Q: Which residue stands out at this site on the SnoaL-like domain-containing protein from Actinomycetes?

The target is: MNTHITSARDVPTRLFAAFDAGDIAAVDTLVSPDLVDHNLPPGAPSAIEGMKGMIAAMRDGFTNPHHEIVYQAETDDGWVVSQWVVTATHTGPWFGLPATGRDVTCSGIDLARVVDGRIVEVRHVEELLQLQMQMQLTG

The starting nanobody is: EVQLVESGGGLVQTGDSLRLSCAASGSISNALASAWFRQAPGKQRELVARVFIDGVTNYADFAKVRFTISRDTAKQTVYLQMSSLRPEDTAVYYCAVAFRFKPYWGQGTQVTVSS

The two are predicted to dock like this:
């Protein structure tokens, strides 16, 4: 049943752990090099390189990142829906904004299609205004 | 591949105006912020102006009066209107957008202001 077969949700769950650990190399294990990102940020060179760049940027500007998966479900056609909250401390400069030392929270929802133990396709939304407000507030 | 491409730089005289444009091949509506930075020879890259997803803008002190950042999300373009240019504004100007924690950069456009 489950002892020797990775559940589809195990893949995004391990990817979130790789983000928290700053483990860029894990992306090559968990994600297809031909990843399709339907919400690819402007300026990103490719979906997989964008993902690796995000891990690096989190490491450079923030400490103690932690993704909590609040809700997760699998669809019949191989998508894993993950509602998540990431917390971290803003300890480095970011995009011309000096470090605030504050704890910040960003939440979002990812849809990841898993094929043969790898993510091949994603859709995602993030509560960016929530993040902006926390990074601008200095108390 | 999504890219940011700056244009509108060049050689101008003190007191001139210039408008820089940054064309994105993807949607800038998904960016937390869009910005212009500049780097003069021998100096570190510095913020010129930033506009956040909700329209809030920030300017460096040297830019507050003379420069205006704007964006056109229908055209996926970020603009920097520069006026009253001075020789100290000479730099490579970089368009940037930030998605969550990661900034993405264009290749830059040279602005040279002669006395």

A: A phenylalanine on a target loop, surrounded by side chains from the nanobody's framework and all three CDRs. It is Phe95, with each chain numbered sequentially rather than by an antibody scheme. Every structure and every verdict on binding here comes from computation, with nothing measured.

Q: What does Asp54Thr do in the binder's CDR2?

A: It is predicted to boost binding greatly, and this mutant becomes the working design. Asp54 lies against target Leu129 and hydrogen-bonds to Gln132. Thr54 leaves Leu129, nestles against Gln132 and bonds to it through both side chain and backbone. A neutral, branched hydroxyl side chain probably suits this leucine-rich helix better than a carboxylate. Elsewhere, binder Arg50 gains target Leu97, while binder Val2 leaves target Pro42 and binder Arg100 loses its salt bridge to target Glu126.

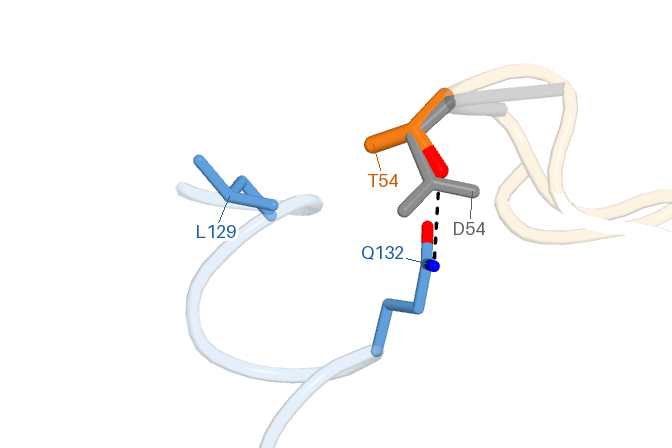
Asp54Thr, with the old side chain in gray, the new one in orange, and target Leu129 and Gln132 in blue. Here and below, any dashes link polar atoms that lie close in one sampled model; the text counts only contacts that most of the models share.

Q: And Phe99Leu, in CDR3?

A: The mutant is far less likely to bind, by the model. Phe99 rests against target Pro41, His124 and Glu126. Leucine may be too small to replace the ring, but the mutant has no reliable placement to confirm that.

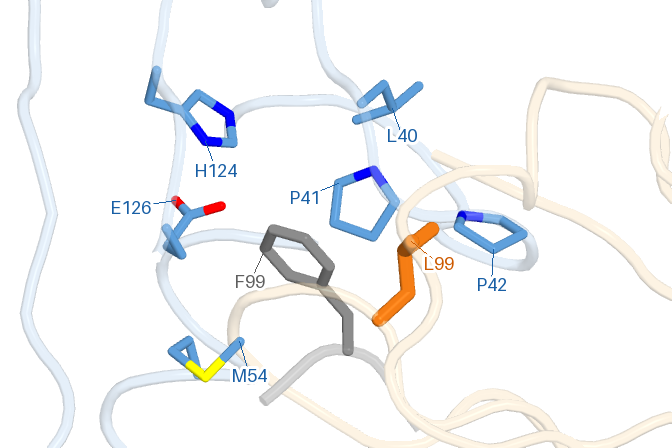
Phe99Leu, overlaid on the earlier pose, near target Pro41, His124 and Glu126.

Q: What about Ala31Ser + Tyr104Ser?

A: Together they are predicted to diminish binding sharply. Ala31 in CDR1 only grazes target Leu128, whereas Tyr104 in CDR3 covers the target loop at Pro41, Gly43 and Ala44. Losing the ring is the likelier cause, though the substitutions are not separated and the new arrangement is uncertain.

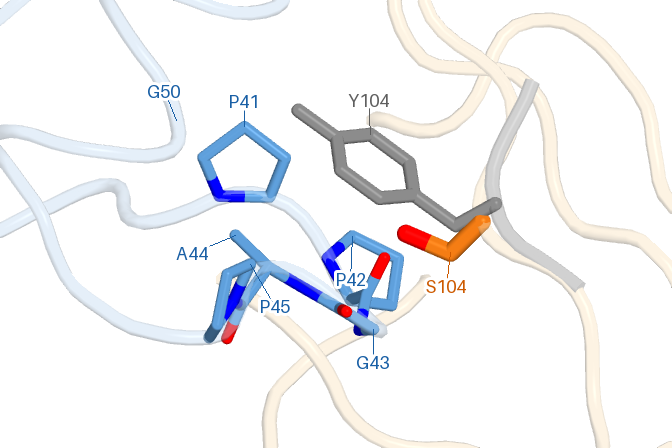
Tyr104Ser, overlaid on the earlier pose, near target Pro41, Gly43 and Ala44.

Q: How does Lys102Arg fare in CDR3?

A: It makes the nanobody more likely to bind, by the model, and joins the working design. Like lysine, arginine lies along the target helix at Gly53, Met54 and Ala57, but it adds a salt bridge to Glu49. Its longer reach and broad charged tip plausibly allow both.

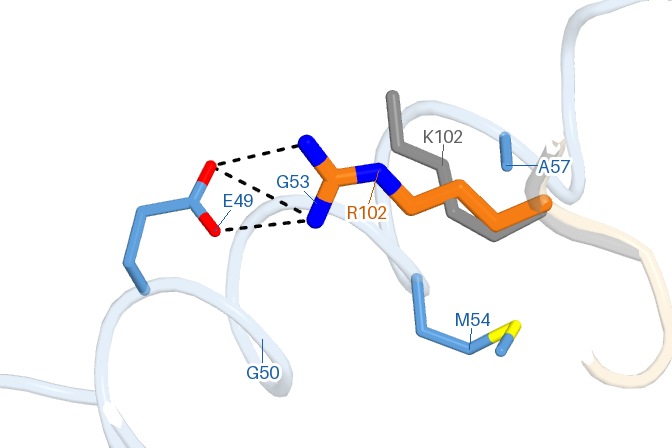
Lys102Arg beside target Glu49, Gly53, Met54 and Ala57.

Q: What comes of Ile53Leu + Val56Leu in CDR2?

A: The pair is predicted to boost binding, and both are carried forward. Position 53 touches target Leu128 before and after. Val56 only brushes target Gln132 and Gln136, while the longer Leu56 settles against Gln136. That closer fit may explain the gain, but neither substitution is tested alone.

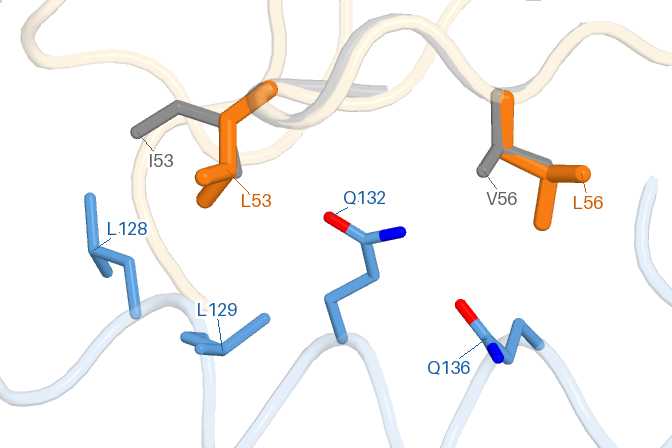
Ile53Leu + Val56Leu beside target Leu128, Leu129, Gln132 and Gln136.

Q: What happens with Arg102Pro?

A: Binding becomes much less likely, by the model. In the working design, Arg102 lines the target helix and holds Glu49 by a salt bridge and a hydrogen bond to its backbone. Proline can supply neither bond and may distort CDR3; no dependable complex emerges.

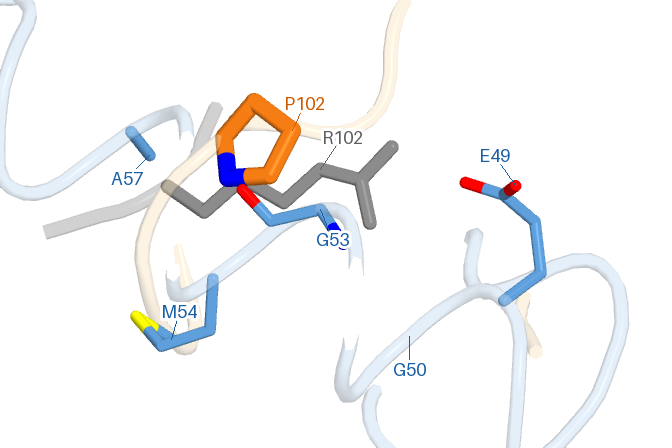
Arg102Pro, overlaid on the earlier pose, near target Glu49, Met54 and Ala57.

Q: And Arg102Ser?

A: It is predicted to diminish binding. Serine gives up target Glu49, Gly53 and Ala57, but still touches Met54 and hydrogen-bonds to its backbone. Binder Phe101 loses Met54, while binder Tyr104 gains target Pro45 and Gly50, including a bond to the glycine's backbone. These new contacts may partly offset the loss.

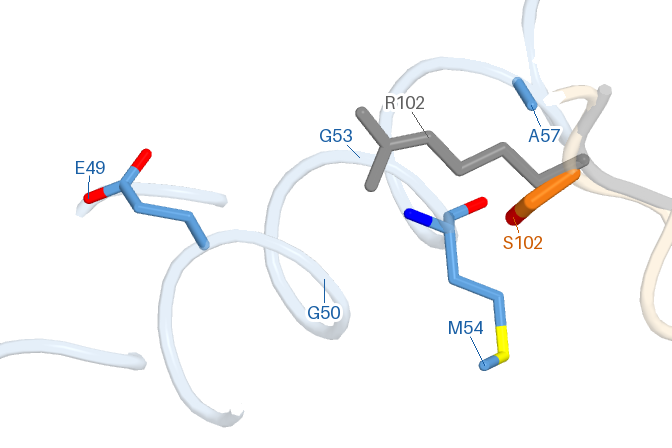
Arg102Ser beside target Glu49, Gly50 and Met54.

Q: What about Arg102Leu?

A: By the model, this mutant is far less likely to bind. Leucine keeps the packing against target Gly53, Met54 and Ala57 but loses both bonds to Glu49. Since serine costs less, this spot seems to reward polar bonding over greasy bulk alone.

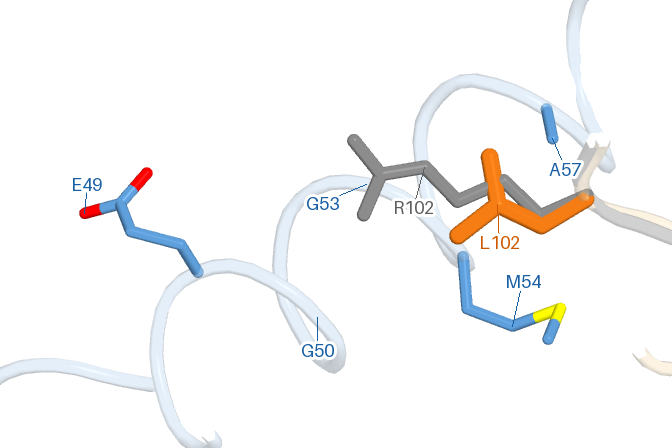
Arg102Leu beside target Glu49, Gly53, Met54 and Ala57.

Q: What does Phe99Val do?

A: The prediction is diminished binding. Phe99 now spans target Pro41, Met54, His124 and Glu126. Valine keeps only Pro41 and Met54, and binder Arg100 loses target Trp84. Taken with the leucine mutant, this suggests the site needs the ring's reach and flat shape.

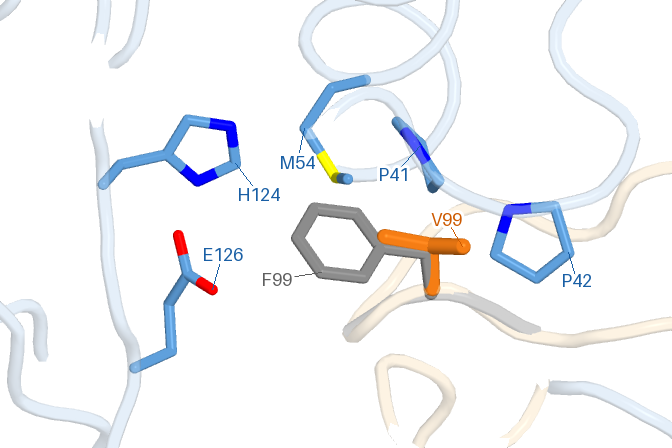
Phe99Val beside target Pro41, Met54, His124 and Glu126.

Q: And Phe101Val, in the same loop?

A: It is predicted to diminish binding greatly. Phe101 fills a hydrophobic pocket of target Met54, Met58, Phe62, Val86 and Leu131, and its backbone hydrogen-bonds to Trp94. With valine the nanobody sits differently, and that backbone bonds to target Thr105 instead. The ring probably anchors the whole orientation.

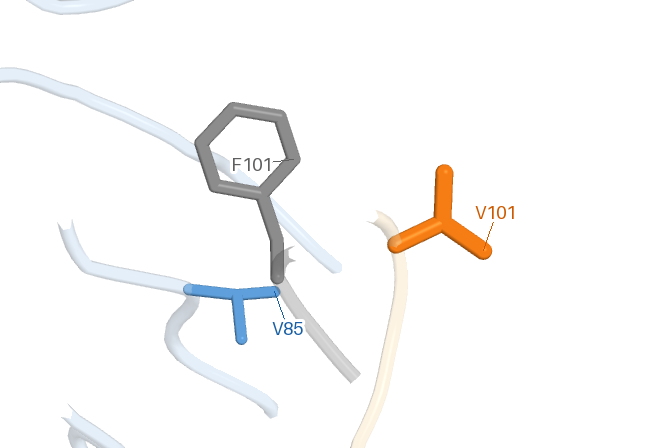
Phe101Val near target Val85, with the old binder overlaid on the new pose.

Q: How does Asn58Tyr fare in CDR2?

A: The nanobody is much less likely to bind, by the model. Asn58 has no consistent contact with the target, and the mutant cannot be placed with confidence, so the contacts leave this result unexplained.

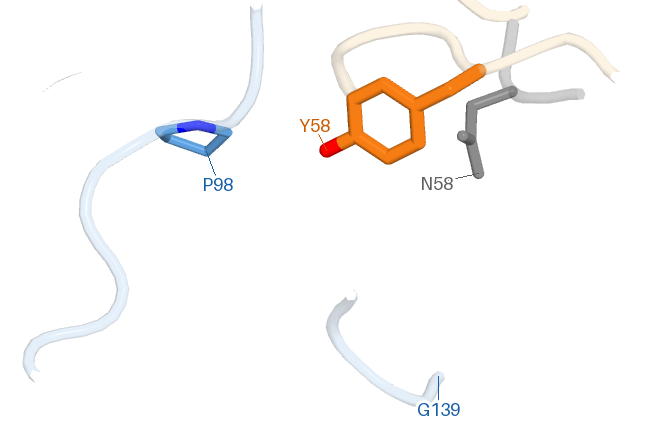
Asn58Tyr with target Pro98 and Gly139.

Q: What about Leu32Phe + Arg102Pro?

A: Predicted binding diminishes steeply. Leu32 in CDR1 sits among target Trp94, Leu131 and Gln132, and Arg102 holds target Glu49; the mutant's contacts are unresolved. Arg102Pro already causes a large drop alone, so this says little about phenylalanine at 32.

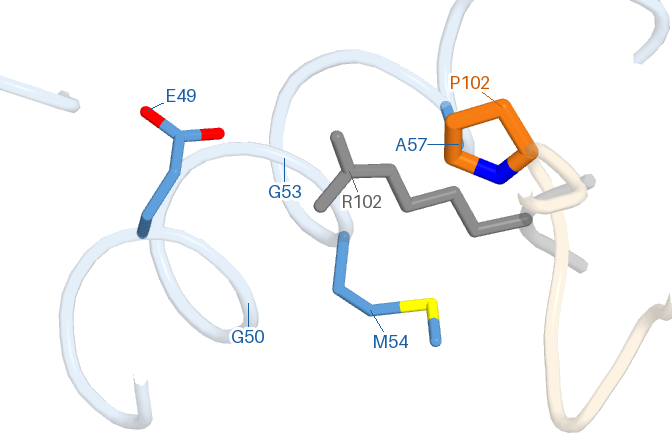
Arg102Pro from this pair, overlaid on the earlier pose, near target Glu49 and Met54.

Q: What is the effect of Pro103Ser in CDR3?

A: It leaves the nanobody less likely to bind, by the model. Either residue touches target Phe95, and binder Gln3 and Phe99 even gain target Ala44 and Leu128, respectively. The contacts do not explain the decline; perhaps proline's rigidity helps shape the loop.

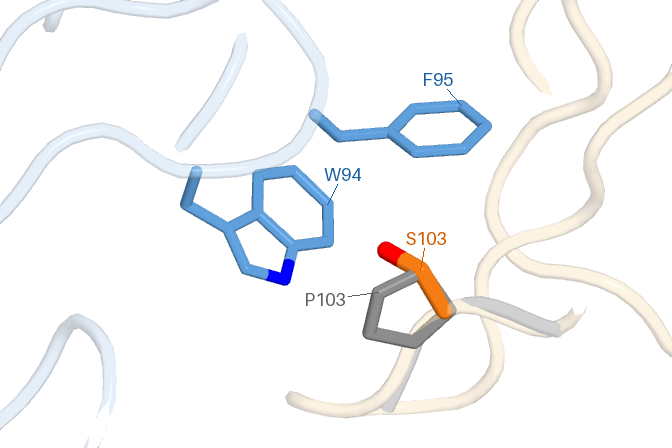
Pro103Ser beside target Trp94 and Phe95.

Q: And Phe101Gln + Arg102Gln?

A: This pair is predicted to diminish binding severely. It removes both the ring in the target's hydrophobic pocket and the charge facing target Glu49, and no trustworthy arrangement results. Either loss could be responsible.

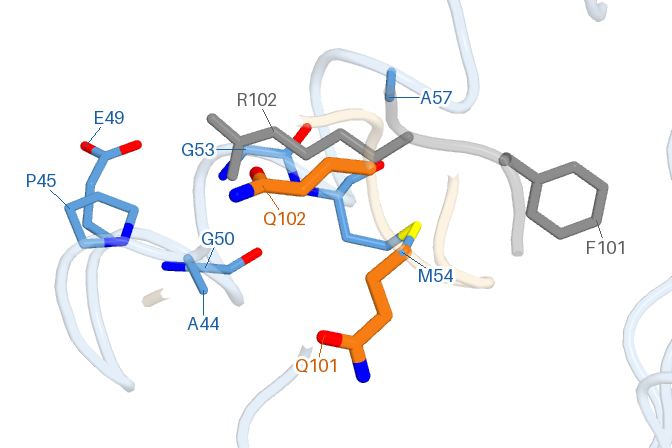
Phe101Gln + Arg102Gln, overlaid on the earlier pose, near target Glu49, Met54 and Ala57.

Q: What comes of Leu53Val + Tyr104Ile?

A: The model rates it far less likely to bind. Leu53 meets target Leu128, and Tyr104 covers target Pro41, Gly43 and Ala44; where their replacements sit is unclear. Both mutants lacking Tyr104 fare poorly, which suggests the ring matters, but each carries another substitution.

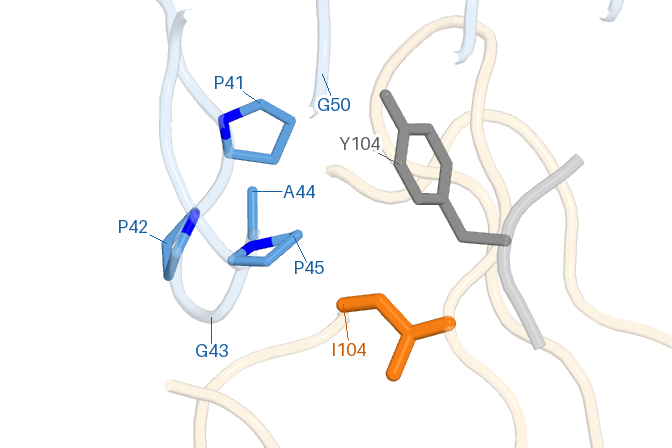
Tyr104Ile with target Pro41, Gly43 and Ala44.

Q: What does Arg100Asn do in CDR3?

A: It is predicted to diminish binding strongly. Arg100 stretches along target Met54, Trp84 and Glu126. Asparagine is probably too short for that and offers no positive charge near the glutamate, although the mutant yields no firm structure to check.

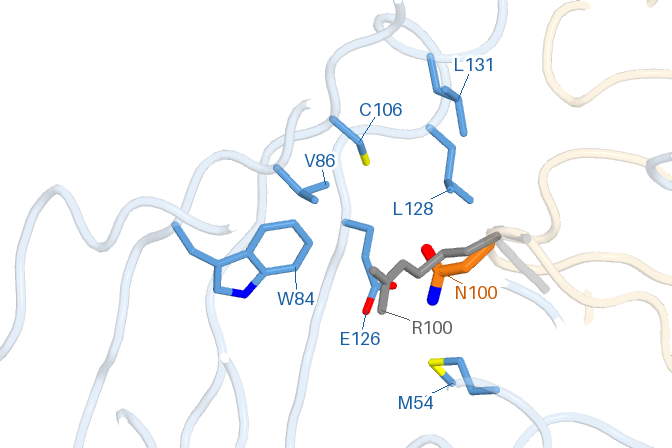
Arg100Asn with target Met54, Trp84 and Glu126.

Q: Which design comes out best overall?

A: The one carrying Ile53Leu + Asp54Thr + Val56Leu + Lys102Arg, which by the model is far more likely to bind than the starting nanobody and has a confidently predicted interface.

Its sequence is: EVQLVESGGGLVQTGDSLRLSCAASGSISNALASAWFRQAPGKQRELVARVFLTGLTNYADFAKVRFTISRDTAKQTVYLQMSSLRPEDTAVYYCAVAFRFRPYWGQGTQVTVSS

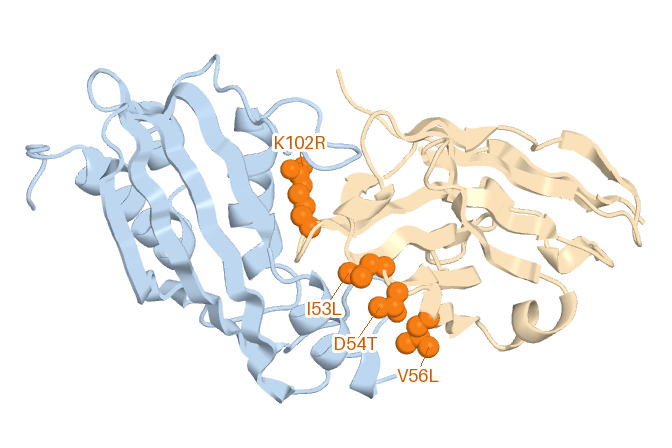
The final complex, with the target in pale blue, the binder in pale orange and the substituted side chains as orange spheres.

Q: So what does this target want from a binder?

A: The predictions favor a CDR3 with aromatic rings at 99 and 101, the latter in the hydrophobic pocket, a long arginine at 100, another at 102 to reach target Glu49, proline at 103 and probably tyrosine at 104. In CDR2 they favor threonine at 54 against target Gln132, with leucines at 53 and 56 supported as a pair. Binder Ala33, Ala35, Phe37, Arg50, Ala96 and Ala98 cradle target Phe95, though no mutant tests them. The predictions argue against shrinking the large CDR3 side chains, placing proline, leucine or serine at 102, and introducing serine at 103 or tyrosine at 58.